The starting design was a 69-residue helical minibinder that rested its second and third helices on a surface of strands and loops. That surface belonged to the target, a peptidase M10 serralysin C-terminal domain-containing protein from Microvirga. All structures and binding outcomes described here were computed, not measured.

Target sequence: MGRITPKSDGTAKGTSGADTIIGSSLSNVFAGMGGSDSLRGGGGVDLIDGGSGNDRIYGDSGNDALAGGLGRDTLYGGSGSDFFAFDVKPTNSTADTIADFSVKYDTIILDKSIFKVAATSEGIMSSGAFWRGSKAHDADDRIIYDKSAGVLYYDPDGTGAKAAIQFAKLSKNLALTYKDFLIF

Starting binder sequence: MRKELEEAFDKYLKKAGNDESKKKLIRRIYNLAIYYYIVMKKKNGIKVEEDIKEIEKLLVYALEALLKD

Here is the predicted structure of the unmutated complex.
């Protein structure tokens, strides 16, 4: 568990152990790999993959792309327009936290091979697939935001027999809509 | 630009050969770059084109670094 300084080209690759990687004002690409890592982009455009383990990821300033990966991760977009990618199969015990999601500036990306959600050809989620409530209200719901708990669920069949799966925690009472998601 | 990113991805994925852990990492980094490109292409802003060009260059450097071991 050491501090890793990015290479002059802006890249850094962690180890299988816990690492700390702190970027500069320049754009960076980080891969934490294994272990519970602390990854901070700094300024510029940063692409940060936590890897496995329970990671803490900070985009800081700039327009950043953050993926927690496997494990329970905590993500901070910081200032700018940031996006948070969910590209691993969710379980109730591994939900990530997006600590500072901004409905005005930020976007959640859901991997279409994992999240089966009705969307346009450009990845805009169907308004019928999104529901604000404690559970699905009809068979078309797929992404459910419980604003009182601050929780996002993926429900594979809406009001059907399959249980909803928590995949993220956000702030409570966000004005989240289907437009805050892209399915790719 | 998006086609250029896809061509880079295909090139580096082939260079990874049978190393599944490198392929997985390449795919994840590429996906982040594509997500960024798609979101930012839809936005108008003074720095959007500069940011996209920066990401394309950084992706190439990152993929080469990942292949070195």
């Amino acid at each position: 568990m050491g501090r890793i300084t990015p290479k002059s080209d802006g890249t850094a690759k962690g180890t299988s152990g816990a690492d700390t990687i702190i970027g500069s004002s320049l754009s960076n690409v980080f891969a934490g790999m294994g272990g519970s890592d602390s990854l901070r982009g700094g300024g510029g455009v940063d692409l940060i993959d936590g890897g496995s383990g329970n990671d803490r990821i900070y985009g800081d300033s700039g327009n950043d792309a953050l993926a927690g990966g496997l494990g329970r991760d905590t993500l901070y977009g910081g200032s700018g327009s940031d996006f948070f990618a969910f590209d691993v199969k969710p379980t109730n015990s591994t939900a990530d936290t997006i600590a500072d999601f901004s409905v005005k500036y930020d976007t959640i990306i859901l991997d279409k091979s994992i999240f089966k959600v009705a969307a346009t050809s450009e990845g805009i989620m169907s308004s019928g697939a999104f529901w604000r409530g404690s559970k699905a209200h009809d068979a078309d719901d797929r992404i459910i935001y419980d604003k009182s708990a601050g929780v996002l669920y993926y429900d594979p069949d809406g009001t059907g027999a399959k249980a909803a799966i928590q995949f993220a925690k956000l702030s409570k009472n966000l004005a989240l809509t289907y437009k805050d998601f892209l399915i790719f | 630009m998006r086609k250029e990113l896809e061509e880079a991805f295909d090139k580096y994925l082939k260079k990874a050969g049978n190393d599944e852990s490198k392929k997985k990492l390449i795919r994840r980094i590429y996906n982040l770059a594509i997500y960024y490109y798609i979101v930012m292409k839809k936005k108008n802003g003074i720095k959007v084109e500069e940011d996209i060009k920066e990401i394309e260059k950084l992706l190439v450097y990152a993929l080469e670094a990942l292949l070195k071991d």

From binder helix 2, Leu32, Tyr35 and Tyr36 covered a largely nonpolar patch that included target Leu47, Ala65, Phe83 and Ile109, while binder Arg28 paired with two aspartates. Helix 3 ran from target Val45 past Val29 to Lys13. Each new design was made by mutating the template, the best binder up to that point.

## Design 1

L32N replaced a leucine lying against target Leu47, Asp49, Ala65 and Ala67, and D51Y an aspartate beside target Val45. Should the binder carry both, the prediction ran, its affinity would fall. No reliable pose emerged. A polar amide plausibly suited the leucine's site poorly, though the tyrosine may also have contributed.

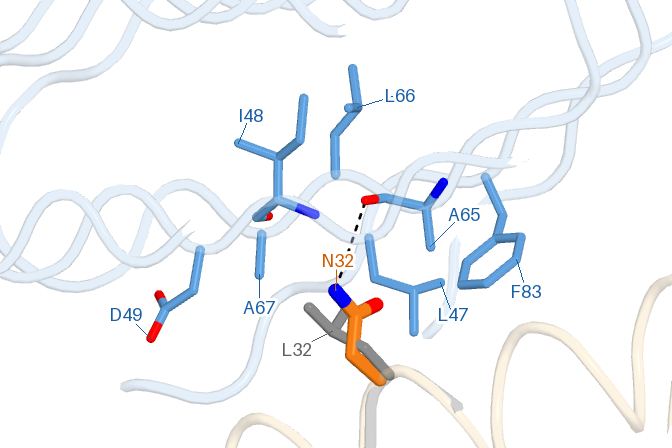
L32N beside target Leu47, Ala65 and Ala67, with the old side chain gray, the new one orange and target residues blue. In every panel, a dashed line is a polar contact in that particular model; the text counts only contacts that most of the models share.

## Design 2

L32M changed the same leucine, and E54R a glutamate touching target Ser27. If the binder underwent these mutations, its complex was expected to form less readily. Its placement was again uncertain. Methionine is nonpolar but more flexible than leucine, so shape may have mattered, as may the charge reversal at 54.

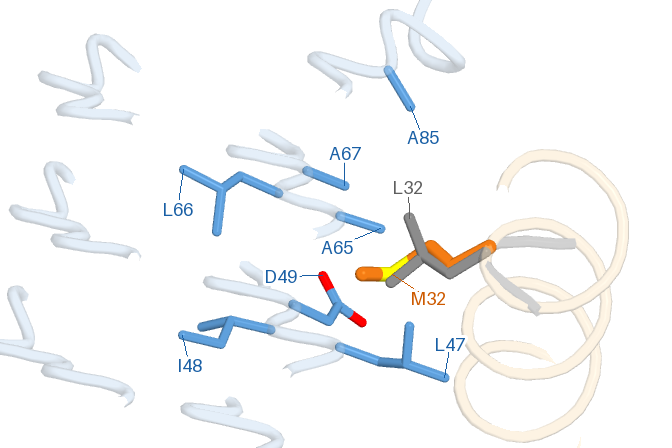
L32M among target Leu47, Asp49, Ala65 and Ala67.

## Design 3

I38K altered a contact with target Phe184, and V39A shortened a valine that grazed target Thr107, Ile109 and Leu182. This pair outperformed the template in predicted binding and was carried forward. Lys38 kept its predecessor's contact, and Ala39 settled against target Phe83. Binder Leu32 reached target Ile48, while binder Tyr36 gained target Ala65 and a hydrogen bond to the Asn63 backbone. The smaller alanine perhaps let the helix sit closer.

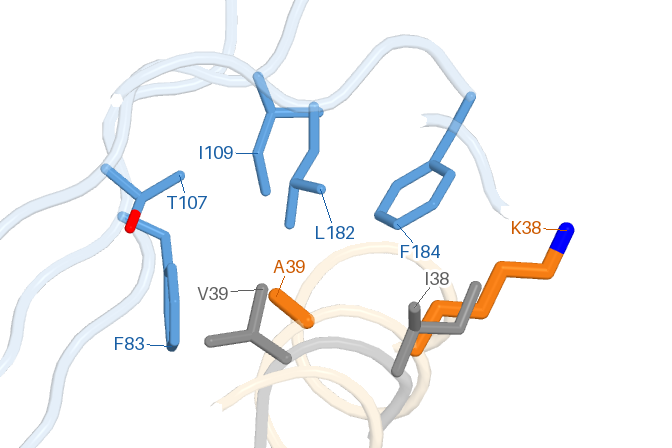
V39A and I38K near target Phe83, Ile109 and Phe184.

## Design 4

Y36N removed a ring that spanned target Val45, Leu47, Asn63, Ala65 and Phe83, and I55R replaced an isoleucine on the first two. Where both were made, predicted affinity dropped steeply. The binder found no dependable position, probably because one nonpolar patch had lost two partners.

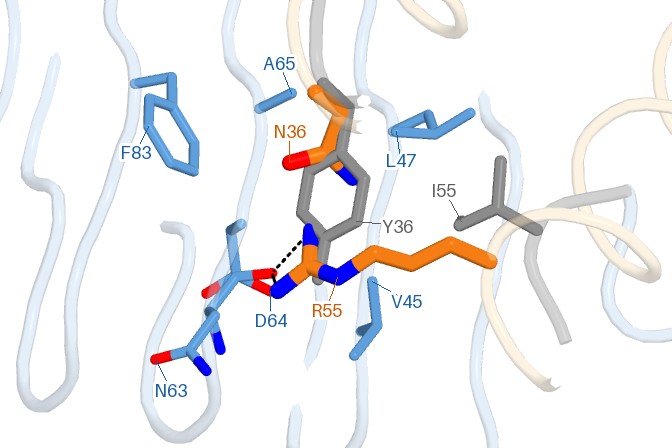
Y36N and I55R with target Val45, Leu47, Asn63 and Phe83.

## Design 5

K42Y and E54Y replaced residues touching target Glu122 and Ser27, respectively. With these mutations, modelled binding held about steady, and the template was retained. Tyr42 lay on target Ile124 and Leu182, and Tyr54 stayed on Ser27. Binder Tyr36 lost its hydrogen bond, possibly offsetting the new packing.

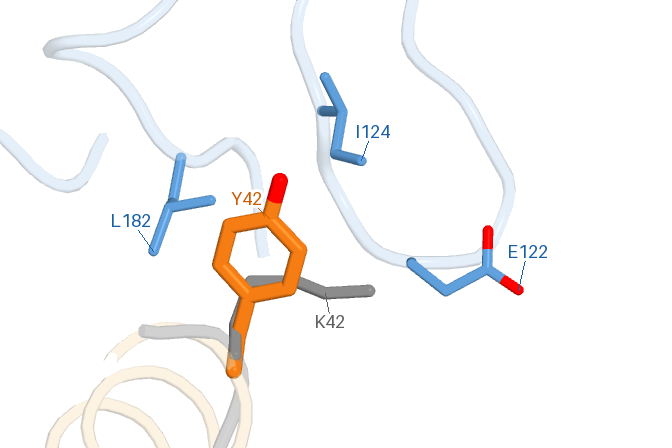
K42Y near target Glu122, Ile124 and Leu182.

## Design 6

R28K changed the arginine that leaned on target Asp49 and formed salt bridges with it and Asp87; E54S shortened the neighbour of target Ser27. A binder carrying both was predicted to lose affinity. Lys28 kept the salt bridges but not the packing, and Ser54 made no lasting contact. Charge alone may not have replaced arginine's broad guanidinium group, although either loss could have been responsible.

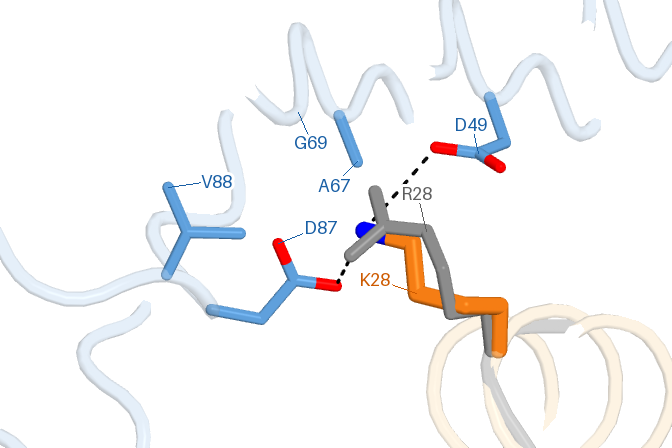
R28K with target Asp49 and Asp87.

## Design 7

Y35S removed a ring that covered target Ala85, Ile109 and Phe184 and hydrogen-bonded to Asp111. E54R and D69A changed residues on target Ser27 and Lys13. If the binder took all three, the complex was expected to form less readily. Ser35 touched only Ile109, Arg54 had no stable partner, and Ala69 remained on Lys13. Lost aromatic surface was a likely cause.

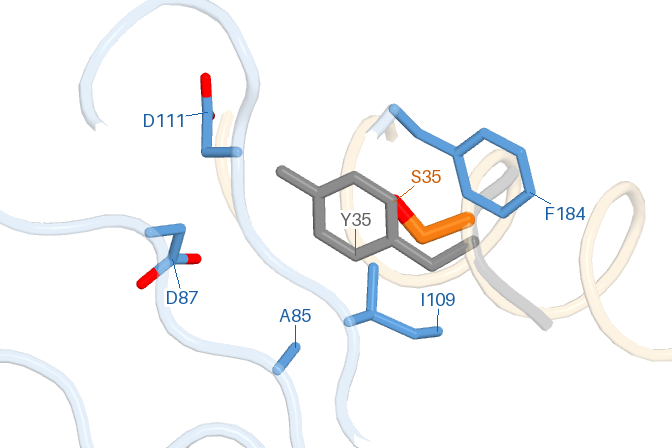
Y35S near target Ala85, Ile109, Asp111 and Phe184.

## Design 8

L25I altered a leucine on target Lys13 and Met33, A33L an alanine skimming target Leu47, and A39S the alanine on target Phe83. The set underperformed the template in the predictions. Leu33 now pressed on Leu47, but Ile25 lost Lys13 and binder Tyr36 lost its hydrogen bond. Ser39 stayed against Phe83, where a hydroxyl may have been costly to bury.

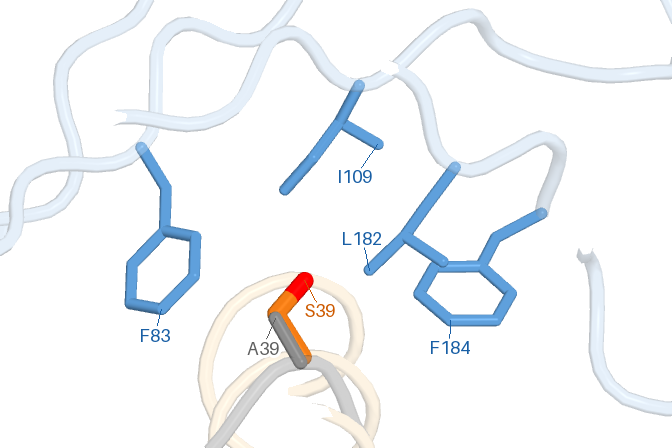
A39S among target Phe83, Ile109, Leu182 and Phe184.

## Design 9

L25F enlarged the leucine on target Lys13 and Met33, and R28Q neutralized the partner of target Asp49 and Asp87. Where these were made, computed affinity fell sharply. Phe25 lay on target Ala31 and Met33, while Gln28 only brushed Asp49. Since the design with lysine had suffered less, the missing salt bridges were the probable cause.

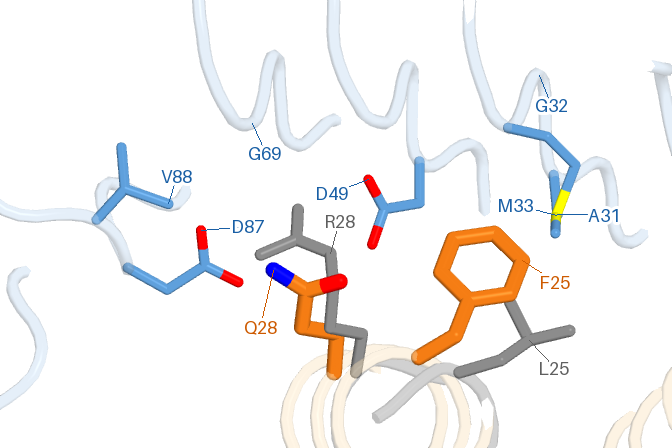
L25F and R28Q with target Ala31, Met33, Asp49 and Asp87.

## Design 10

Y35F deleted the hydroxyl of the tyrosine bonded to target Asp111, and L66F enlarged a leucine touching target Lys13. With both, predicted binding improved, and this design became the template. Phe35 preserved the ring's packing and still touched Asp111. Phe66 spread across target Thr11, Ala12, Lys13, Val29 and Ala31. That wider coverage could explain the gain, though neither mutation was tried alone.

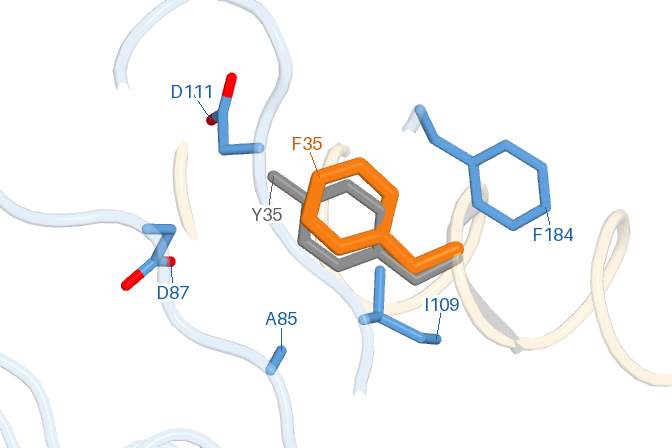
Y35F beside target Ala85, Ile109, Asp111 and Phe184.

## Design 11

I29P and A39L replaced residues on target Val29 and Phe83, while D69L removed an aspartate that paired with target Lys7 and touched Lys13. Should the binder carry all three, its affinity was expected to fall greatly. No convincing complex emerged. Proline probably disturbed helix 2, and leucine may have crowded the alanine's site.

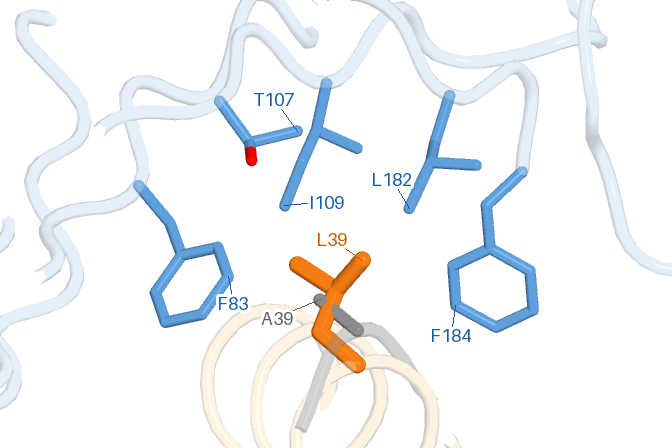
A39L near target Phe83, Thr107, Ile109 and Leu182.

## Design 12

L32I changed the leucine on target Leu47, Ile48, Ala65 and Ala67, M40I a methionine on target Phe83, and F66Y the newly added ring near target Lys13 and Val29. If the binder underwent all three, its complex was predicted to form less readily. Ile32 touched target Asp49 but lost Ile48 and Ala65; Ile40 kept Phe83. Tyr66 hydrogen-bonded to the backbone of target Ala12 and Val29, and binder Lys43 to target Thr107. The new bonds apparently did not repay the lost packing.

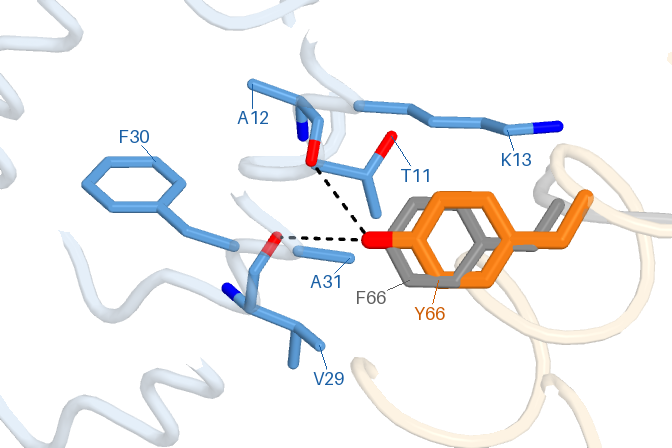
F66Y with target Ala12, Lys13, Val29 and Ala31.

## Design 13

I29Q replaced the isoleucine on target Val29, and D51R an aspartate that touched target Val45 and hydrogen-bonded to Asn63. In computed binding, the pair fell short of the template. Gln29 bonded to the backbone of target Phe30, but Arg51 scarcely reached Val45, and binder Lys42 and Glu54 each lost an interaction. Again, a hydrogen bond seemed poor compensation.

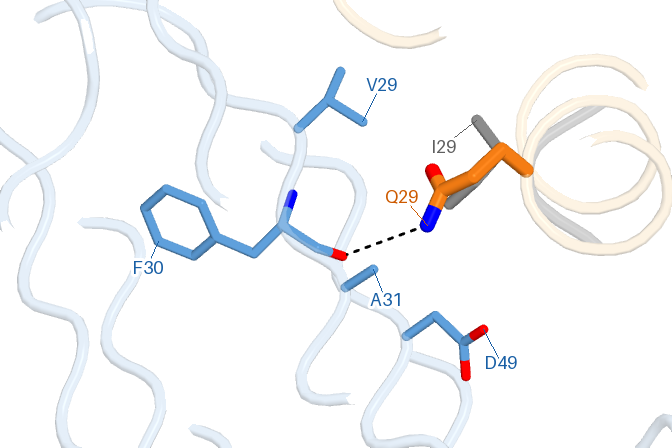
I29Q beside target Val29, Phe30 and Ala31.

## Design 14

F35M removed the ring on target Ala85, Ile109, Asp111 and Phe184, and I55R the isoleucine on target Val45 and Leu47. Where both were made, predicted affinity plunged. Met35 kept only Ile109 and Asp111, and Arg55 only Val45. Binder Leu32 and Tyr36 lost contacts, despite gains farther along their helix. Both designs containing I55R fared very badly, suggesting that this nonpolar site disfavoured a large charged residue.

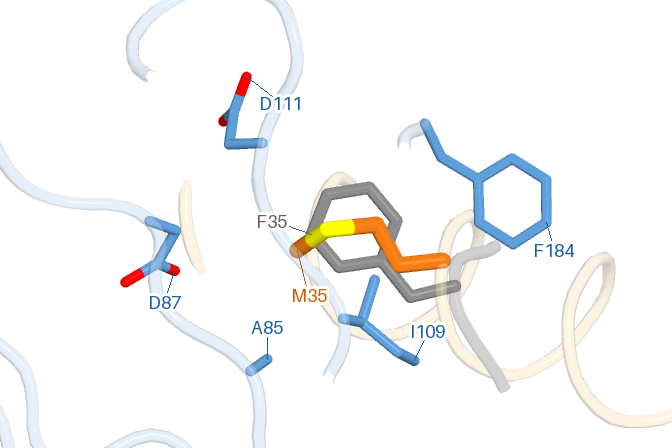
F35M near target Ala85, Ile109, Asp111 and Phe184.

## Design 15

K15A, in helix 1, and N31K, in helix 2, changed residues without lasting target contacts; A65S changed one that grazed target Lys7, Asp9 and Thr11. With these three, modelled binding strengthened, giving a new template. Lys31 formed a salt bridge with target Asp111, Ser65 hydrogen-bonded to Lys7 and Thr11, and Ala15 remained unengaged. These polar additions probably helped because they sacrificed little packing.

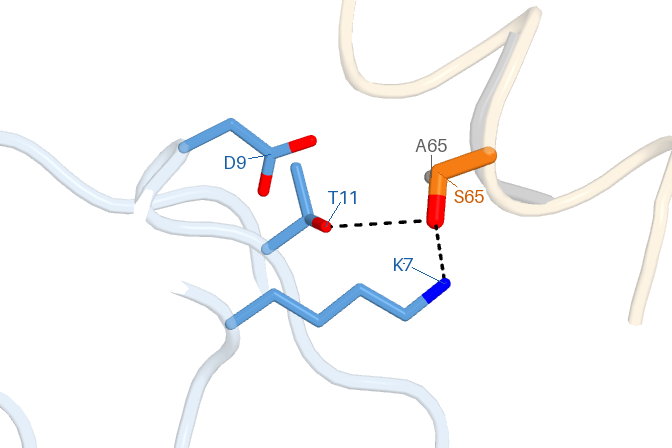
A65S with target Lys7, Asp9 and Thr11.

## Design 16

A33G trimmed the alanine skimming target Leu47, and Y37L replaced a tyrosine with no persistent target partner. A binder carrying both was predicted to gain affinity, and it became the template. Neither new residue added a contact. Binder Lys42 reached target Ile124, and binder Lys43 met target Thr107 and bonded to the Lys179 backbone, while binder Phe35 and Tyr36 shed some packing. The helix may have shifted, but the contacts did not clearly explain the gain.

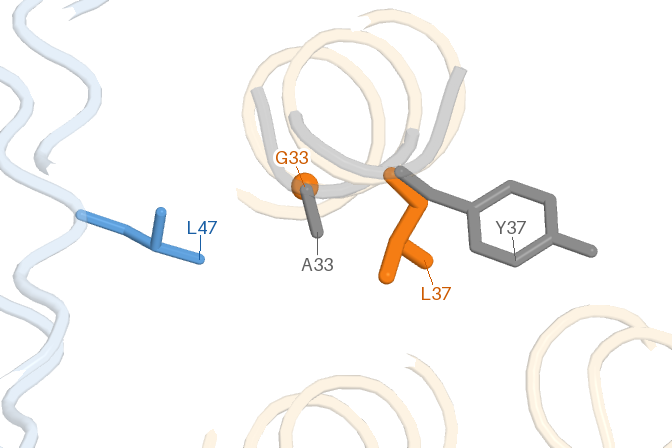
A33G and Y37L with target Leu47.

## Design 17

L32A truncated the leucine on target Leu47, Ile48, Ala65 and Ala67. K42R and L59F changed residues on target Ile124 and Leu47. If the binder took these mutations, the complex was expected to form less readily. Ala32 retained only Leu47, which binder Tyr36 no longer touched. Arg42 added target Glu122 and Leu182, and Phe59 added target Val29, seemingly too little to offset the gap at 32.

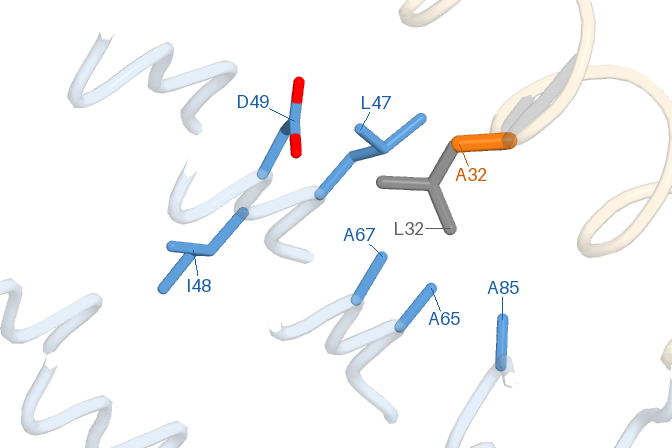
L32A among target Leu47, Ile48, Ala65 and Ala67.

## Design 18

L32W enlarged the same leucine, and K42R again replaced the lysine on target Ile124. This pair was predicted to underperform the template by a wide margin. Trp32 kept target Ala67 and reached Ala85, Phe86, Ile109 and Asp87, bonding to the last, but left Leu47, Ile48 and Ala65. Arg42 moved to target Glu122, and binder Leu59 lost target Leu47. The indole was probably too bulky for the leucine's site.

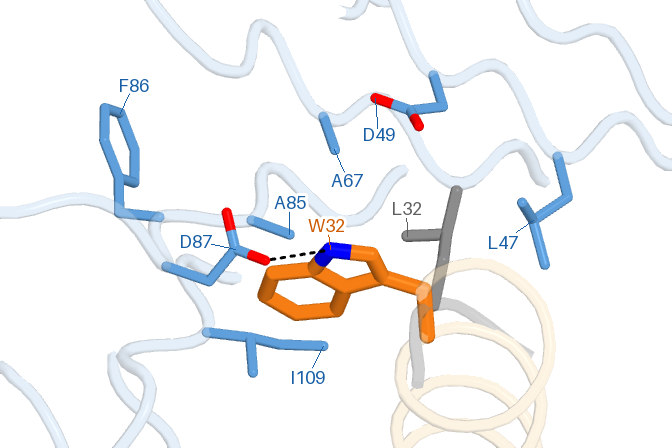
L32W near target Leu47, Ala67, Ala85, Asp87 and Ile109.

## The resulting binder

Design 16 was the best overall, with far better predicted binding than the start. It carried K15A, N31K, A33G, Y35F, Y37L, I38K, V39A, A65S and L66F.

Final binder sequence: MRKELEEAFDKYLKAAGNDESKKKLIRRIYKLGIFYLKAMKKKNGIKVEEDIKEIEKLLVYALESFLKD

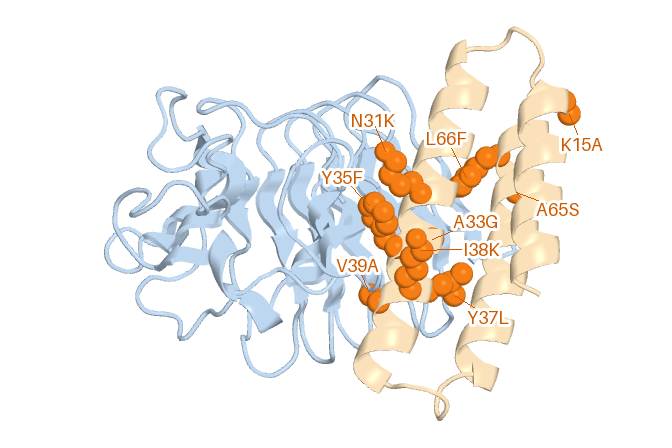
The whole final complex, with the target pale blue, the binder pale orange and side chains that differ from the start as orange spheres.

Because mutations always came in groups, preferences at single positions remained inferences. The predictions favoured a nonpolar centre on the binder: leucine at 32, aromatic rings at 35 and 36, isoleucines at 29 and 55, and a small alanine at 39, with Phe66 extending the packing along helix 3. Around it they favoured matched polar groups, namely binder Arg28 against target Asp49 and Asp87, binder Lys31 against target Asp111, and binder Ser65 beside target Thr11. They disfavoured reshaping Leu32, removing the central rings, neutralizing position 28, charging position 55, putting proline in helix 2, and trading established nonpolar packing for new hydrogen bonds.